The target was a DUF3253 domain-containing protein from Flavobacteriales.

Target sequence: MSKNVEEQIKDLHLQFAEERGLDKTYCPSEVARKFAPDIWRDKMDLVREVADNLVTSGQLIALQKGVKIVKKPSEARGPIRLQKKRSKSN

Starting minibinder sequence: SLLKIILKMLKELARLLGEYGFDDLEEETEESIKVIEKKPIPKFIYNFIKNMKDSLKFEDKLLGGSKSVKEIIKLLKELKKEAKEFKNQ

This is the structural model for those sequences.
Amino acid sequence: MSKNVEEQIKDLHLQFAEERGLDKTYCPSEVARKFAPDIWRDKMDLVREVADNLVTSGQLIALQKGVKIVKKPSEARGPIRLQKKRSKSN
Amino acid sequence: SLLKIILKMLKELARLLGEYGFDDLEEETEESIKVIEKKPIPKFIYNFIKNMKDSLKFEDKLLGGSKSVKEIIKLLKELKKEAKEFKNQ
């Protein structure tokens, strides 16, 4: 069946993360604008909340002012960037 | 100085982003200007401009190549050139 809104937003996050790679970032508003260009501002909170799960599960990292942060995307005040997390094993 | 030129161009970037409705990107640019004024780290400046340019190139594709977005991208290309020169000093 059709994907729900949160699943569509998750897929977009992962698409942006893969396309930008380990050396570039994207902002949550790019996801919001892709998902719902006419009402993207209304979707920003949900976009950040979906990113929380991706950060917690180790798929993304969040940055502010060029520095990795430990706060969840939904809890960070002000602009953030998101990036694919580098996979590193022993 | 290259730094003064870059800061002037970043302020113009913020103005254009706000004018054309990219409120979140405008806010990010204004925050970055404050960071740069305190600590003008060349790699940070270059990476900020590079990432902003990538975001605007996406918007160009999404919006079908509006004149507004192309004006911003032109400024970002000039900024990237200046920031790369500053980084290489």
């Amino acid at each position: 069946m059709s994907k729900n809104v949160e699943e569509q937003i998750k897929d977009l996050h992962l698409q942006f993360a893969e396309e930008r790679g380990l050396d570039k970032t994207y902002c949550p508003s790019e996801v919001a604008r892709k998902f719902a260009p006419d009402i993207w501002r209304d979707k920003m909170d949900l976009v950040r909340e979906v990113a929380d799960n991706l950060v917690t599960s180790g798929q993304l990292i969040a940055l502010q002012k060029g520095v990795k942060i430990v706060k969840k995307p939904s809890e960070a005040r002000g602009p953030i960037r998101l990036q694919k997390k580098r996979s590193k094993s022993n | 100085s290259l730094l003064k030129i870059i800061l002037k161009m970043l302020k113009e970037l913020a103005r254009l982003l706000g004018e054309y409705g990219f409120d979140d990107l405008e806010e990010e640019t204004e925050e970055s200007i404050k960071v740069i004024e305190k600590k003008p780290i060349p790699k940070f400046i270059y990476n900020f401009i590079k990432n902003m340019k990538d975001s605007l190139k996406f918007e160009d594709k999404l919006l079908g190549g509006s004149k507004s977005v192309k004006e911003i991208i032109k400024l970002l290309k000039e900024l990237k050139k200046e920031a790369k020169e500053f980084k290489n000093q």

Every structure and every effect on binding described here was predicted by computation, and none was measured.

The first design made the substitution N51W in the binder's third helix, where Asn51 lay against the target's Thr25 and hydrogen-bonded to both its backbone and its side chain. It ranked far lower than the starting sequence, which remained the baseline. The variant could not be placed reliably on the target, probably because a bulky indole cannot reproduce the close hydrogen bonding of a small amide.

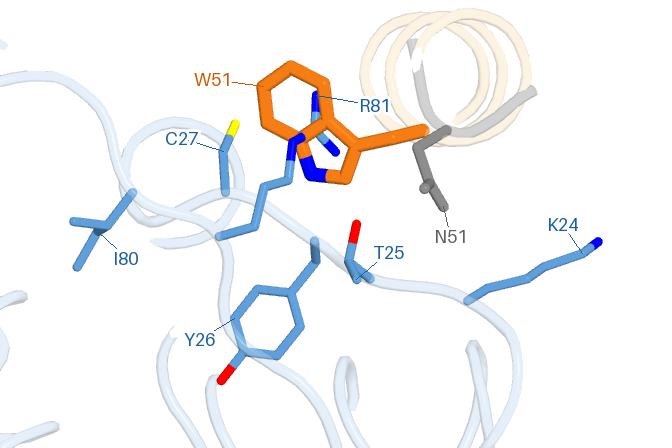
N51W laid onto the baseline pose near target Thr25 and Cys27, with the old side chain gray, the new one orange and target residues blue. The close-ups each come from a single predicted structure, whose polar contacts are dashed; the text follows the consensus of the predictions, so the two can differ.

In the binder's second helix, E27P replaced a glutamate that rested against the target's Pro79. This was predicted to be strongly deleterious and was dropped. No dependable binding arrangement emerged. Proline lacks the backbone hydrogen that a helix relies on, so it may have distorted the helix itself.

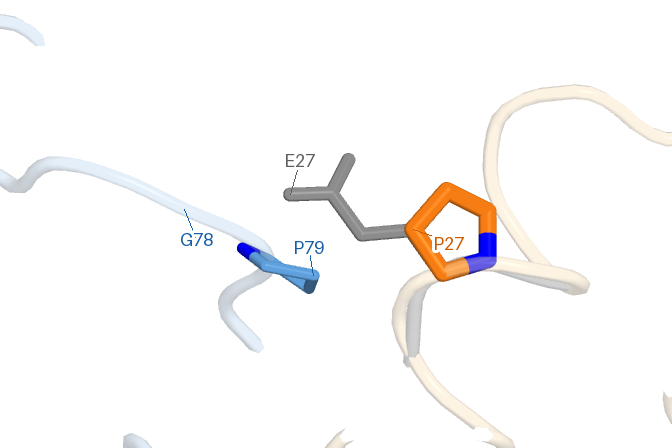
E27P laid onto the baseline pose, beside target Gly78 and Pro79.

Farther along that helix, V35D changed a valine that touched the target's Lys65. The design scored far below the baseline, and its position on the target was uncertain. An acid beside a lysine looks attractive, but much of a lysine is hydrocarbon, and valine may have suited that nonpolar stretch. Aspartate also tends to destabilize helices.

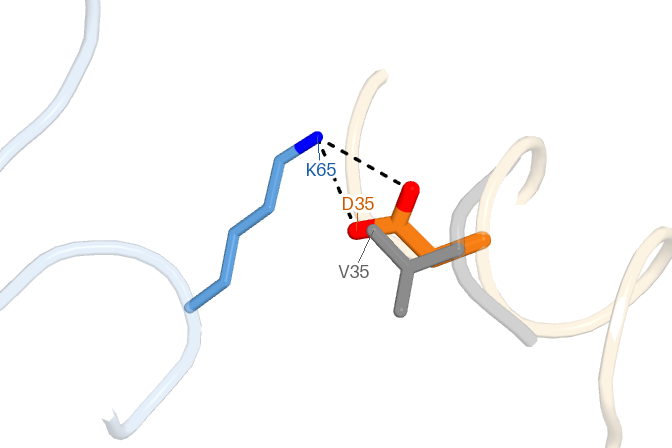
V35D, shown with target Lys65.

Next came K50D in the third helix, where the binder's Lys50 only grazed the target's Asp23. It ranked far higher and became the baseline. Asp50 formed a salt bridge with target Lys24, although packing was lost between binder Asp24 and target Trp40, and between binder Asp54 and target Lys24. Reversing the charge probably turned repulsion from that lysine into attraction.

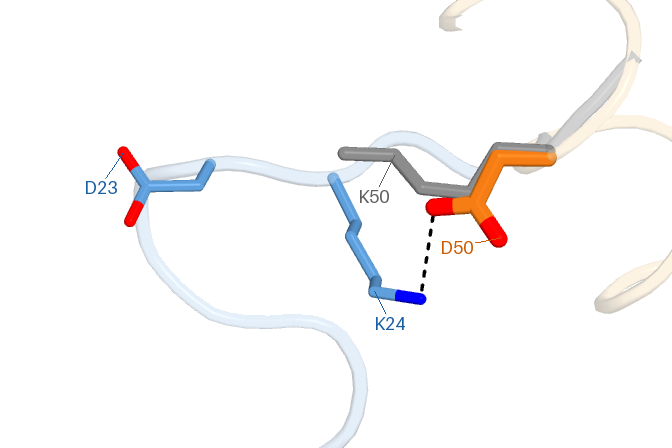
K50D, shown with target Asp23 and Lys24.

D50F then put a ring in place of the aspartate bridging to target Lys24. The result scored far below the baseline, so Asp50 stayed. Phe50 lay against the lysine without pairing with its charge, and several packing contacts shifted elsewhere. This suggested that charge mattered more here than contact alone.

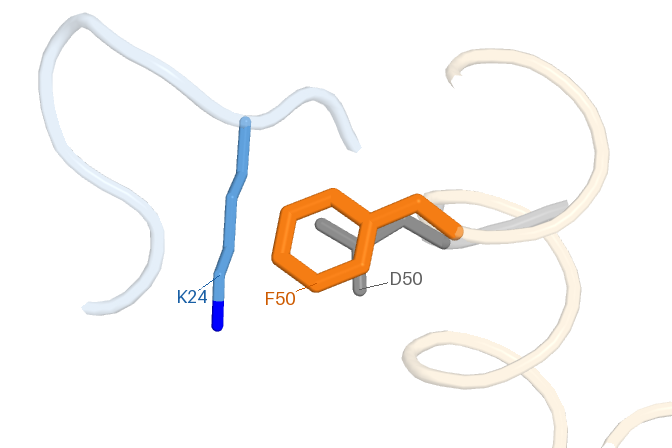
D50F, shown with target Lys24.

E31K reversed a charge in the second helix, where the binder's Glu31 touched the target's Lys65 and Pro79. The substitution was predicted to be strongly deleterious and was not kept. The complex could not be modelled with confidence, plausibly because the new lysine was repelled by target Lys65 and nearby Arg77.

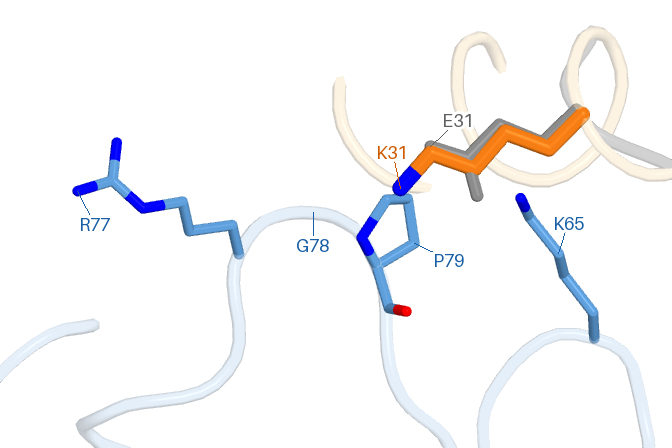
E31K laid onto the baseline pose, near target Lys65, Arg77 and Pro79.

In the loop before the second helix, F22Y added a hydroxyl to the binder's Phe22, which leaned on the target's Arg33. The design ranked lower, and phenylalanine was retained. Tyrosine touched the same arginine, so the contacts did not explain the drop.

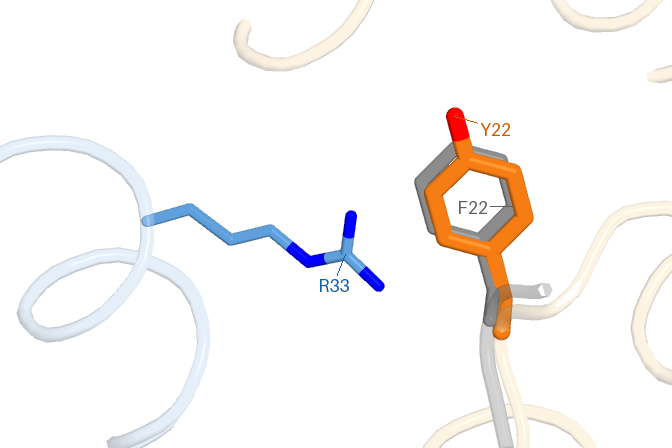
F22Y, shown with target Arg33.

F22D exchanged that same ring beside target Arg33 for a short acid. It was predicted to be neutral, leaving the baseline unchanged. Asp22 formed a salt bridge to the arginine, but the binder's Asp24 lost its own, alongside some changes in packing. One bridge seemed simply to have replaced another.

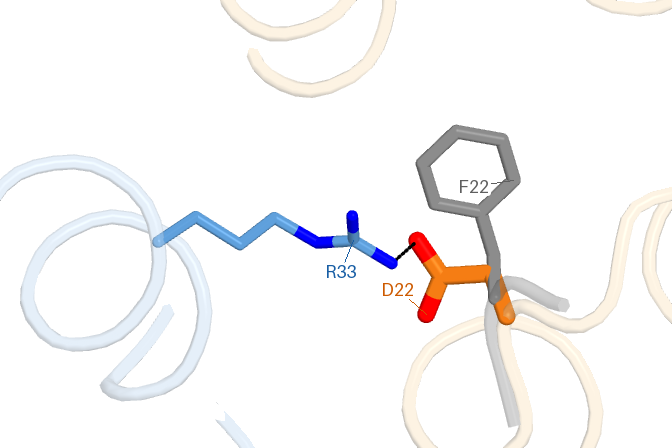
F22D, shown with target Arg33.

L25F enlarged a second-helix leucine that only brushed the target's Cys27, Ser29, Arg33 and Arg81. This design scored above the baseline and took its place. Phe25 settled against target Cys27, and binder Asp24 regained contact with target Trp40, while binder Glu28 lost its packing against target Arg81. The ring probably filled space that leucine had left open.

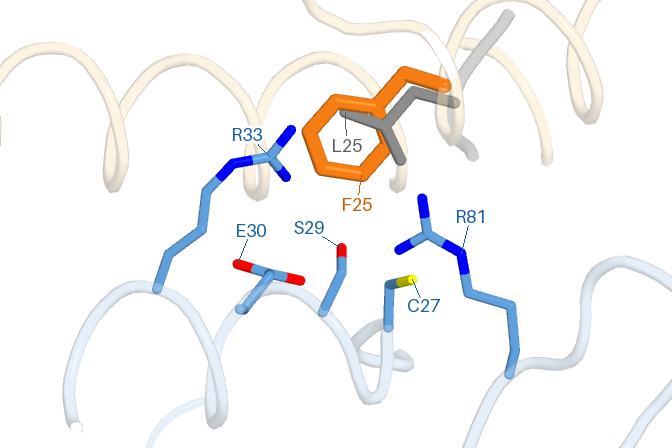
L25F, shown with target Cys27, Ser29, Glu30, Arg33 and Arg81.

In the binder's first helix, E19K changed a glutamate that had no consistent contact with the target. It ranked about level with the baseline and was not carried forward. Lys19 found no steady partner either, and although binder Glu31 lost contact with target Pro79, the new charge was presumably too remote to matter much.

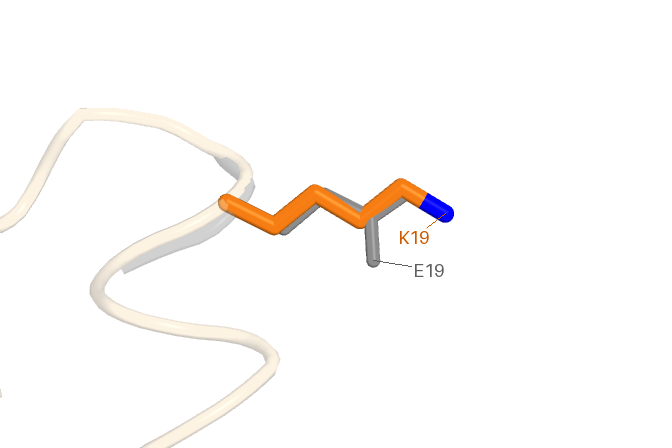
E19K, with no target residue close enough to be drawn.

Back in the third helix, D54M replaced an aspartate that touched the target's Arg20 and formed a salt bridge with its Lys24. The prediction was neutral, and Asp54 stayed. Methionine lay against both target residues without the bridge. The added packing may have compensated, particularly with binder Asp50 still available to pair with the lysine.

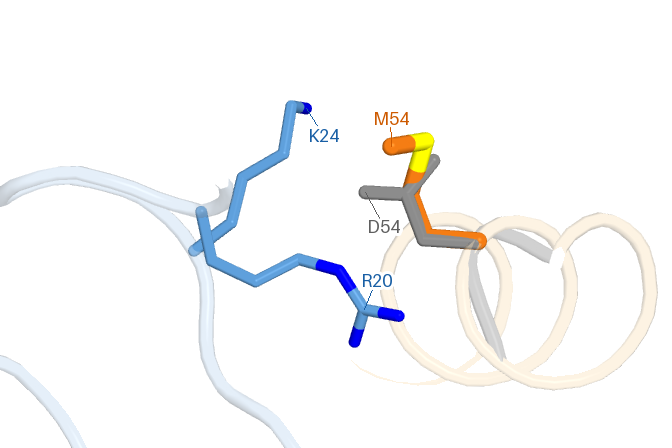
D54M, shown with target Arg20 and Lys24.

D54E lengthened the same acid beside target Arg20 and Lys24. The design scored about the same as the baseline and was set aside. Glu54 kept the salt bridge and rested against both residues. Since Asp, Glu and Met all served similarly, this position appeared tolerant in both length and charge.

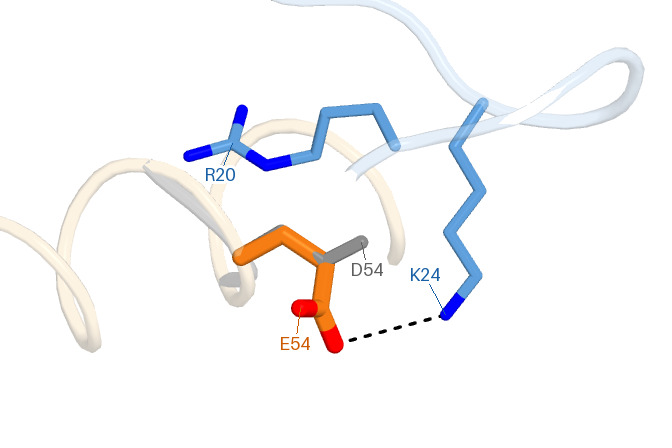
D54E, shown with target Arg20 and Lys24.

E59I removed a third-helix glutamate that packed against the target's Arg33 and formed a salt bridge with it, while also sitting near the target's Glu30. It was predicted to be beneficial and became the baseline. Ile59 still touched the arginine, though binder Phe22 largely lost that contact and binder Asp23 lost its bridge to target Arg41. Relieving the repulsion from Glu30 probably outweighed the lost bridges.

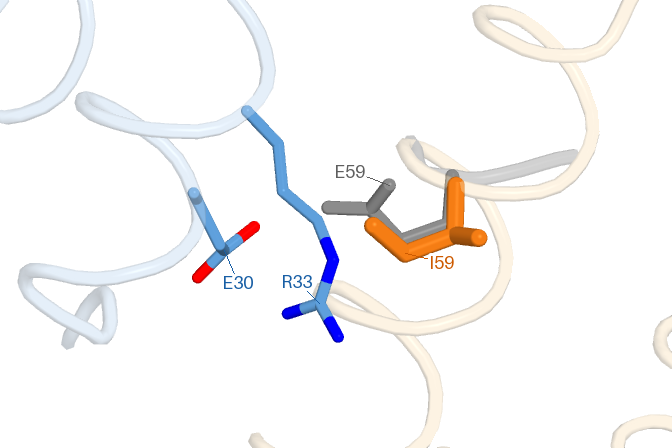
E59I, shown with target Glu30 and Arg33.

F22K returned to the binder's loop, where Phe22 now only skimmed the target's Arg33. This design ranked far lower and was discarded. It gave no trustworthy model of the complex. A positive charge beside the arginine was a likely cause, consistent with an acid having been tolerated here earlier.

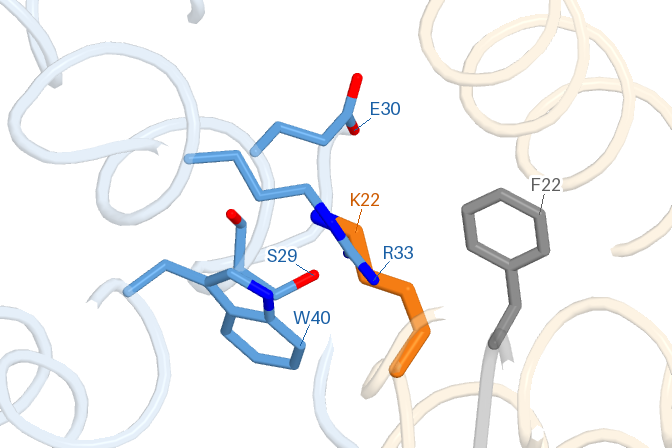
F22K laid onto the baseline pose, near target Ser29, Glu30, Arg33 and Trp40.

F44H altered a third-helix phenylalanine that lay across the target's Lys65 and Gly66. The substitution was predicted to be neutral, and the baseline kept Phe44. Histidine made no lasting contact with the target, which suggested that the original packing contributed little.

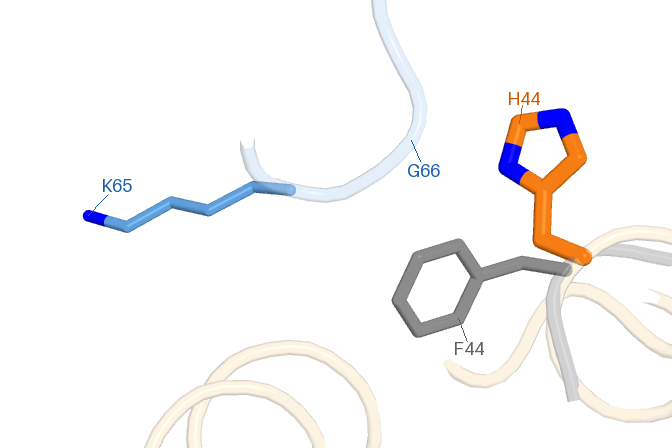
F44H, shown with target Lys65 and Gly66.

I59V trimmed a carbon from the binder's isoleucine resting on target Arg33. It scored on a par with the baseline, so Ile59 remained. Valine scarcely reached the arginine, supporting the idea that the earlier gain came more from removing the acid than from isoleucine's packing.

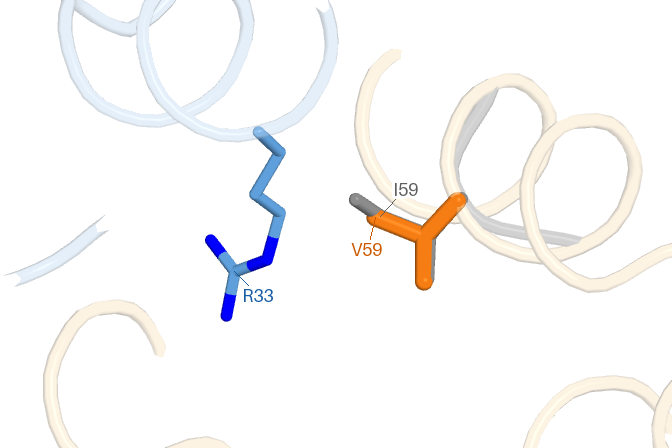
I59V, shown with target Arg33.

One residue away, F58V shrank the binder's Phe58, which touched the target's Phe16, Glu30 and Lys34. The design ranked about even with the baseline and was not adopted. Valine retained only the contact with Phe16, so that nonpolar contact may have been all this position needed.

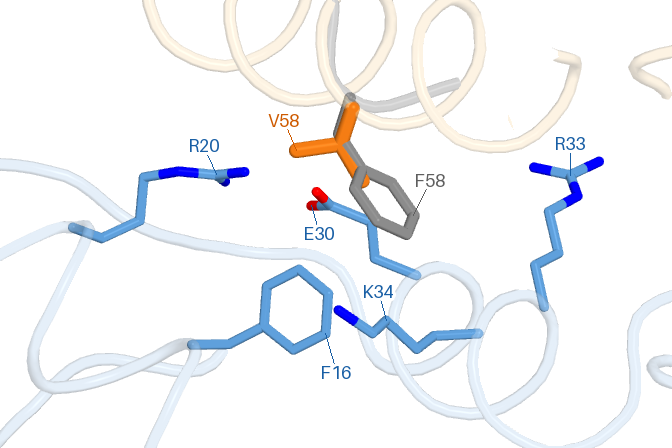
F58V, shown with target Phe16, Glu30 and Lys34.

The best design overall carried L25F/K50D/E59I. It ranked far higher than the start, and its interface was predicted with confidence.

Its sequence was: SLLKIILKMLKELARLLGEYGFDDFEEETEESIKVIEKKPIPKFIYNFIDNMKDSLKFIDKLLGGSKSVKEIIKLLKELKKEAKEFKNQ

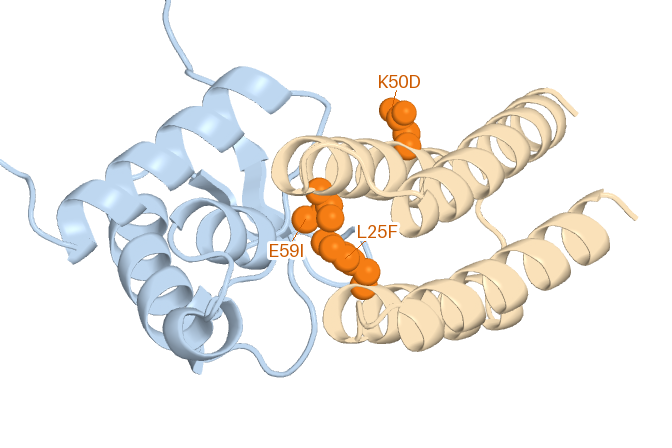
The whole final complex, with the target pale blue, the binder pale orange and the side chains of L25F/K50D/E59I as orange spheres.

So what did this target want from a binder? The predictions favored two helices presenting well-placed acids to a largely basic surface. The clearest case was an acid at binder position 50, facing target Lys24. They also favored a compact hydrogen-bonding side chain at 51 against target Thr25, an aromatic ring at 25 against target Cys27, and Glu31 and Val35 beside target Lys65. At binder position 59, near target Glu30, a branched nonpolar residue was preferred to an acid.

The modelled interface also included salt bridges from binder Asp24 and Glu28 to target Arg33 and Arg81, respectively, hydrogen bonds from binder Ser55 to target Glu30 and Arg81, and binder Leu62 against target Arg33 and Lys34, though none of these positions was varied. Binder positions 19, 44, 54 and 58 tolerated the substitutions tried.

On the binder, the predictions argued against lysine at 22, 31 or 50, where it would face basic target residues, and against tyrosine at 22, proline at 27, aspartate at 35, phenylalanine at 50 and the bulk of tryptophan at 51.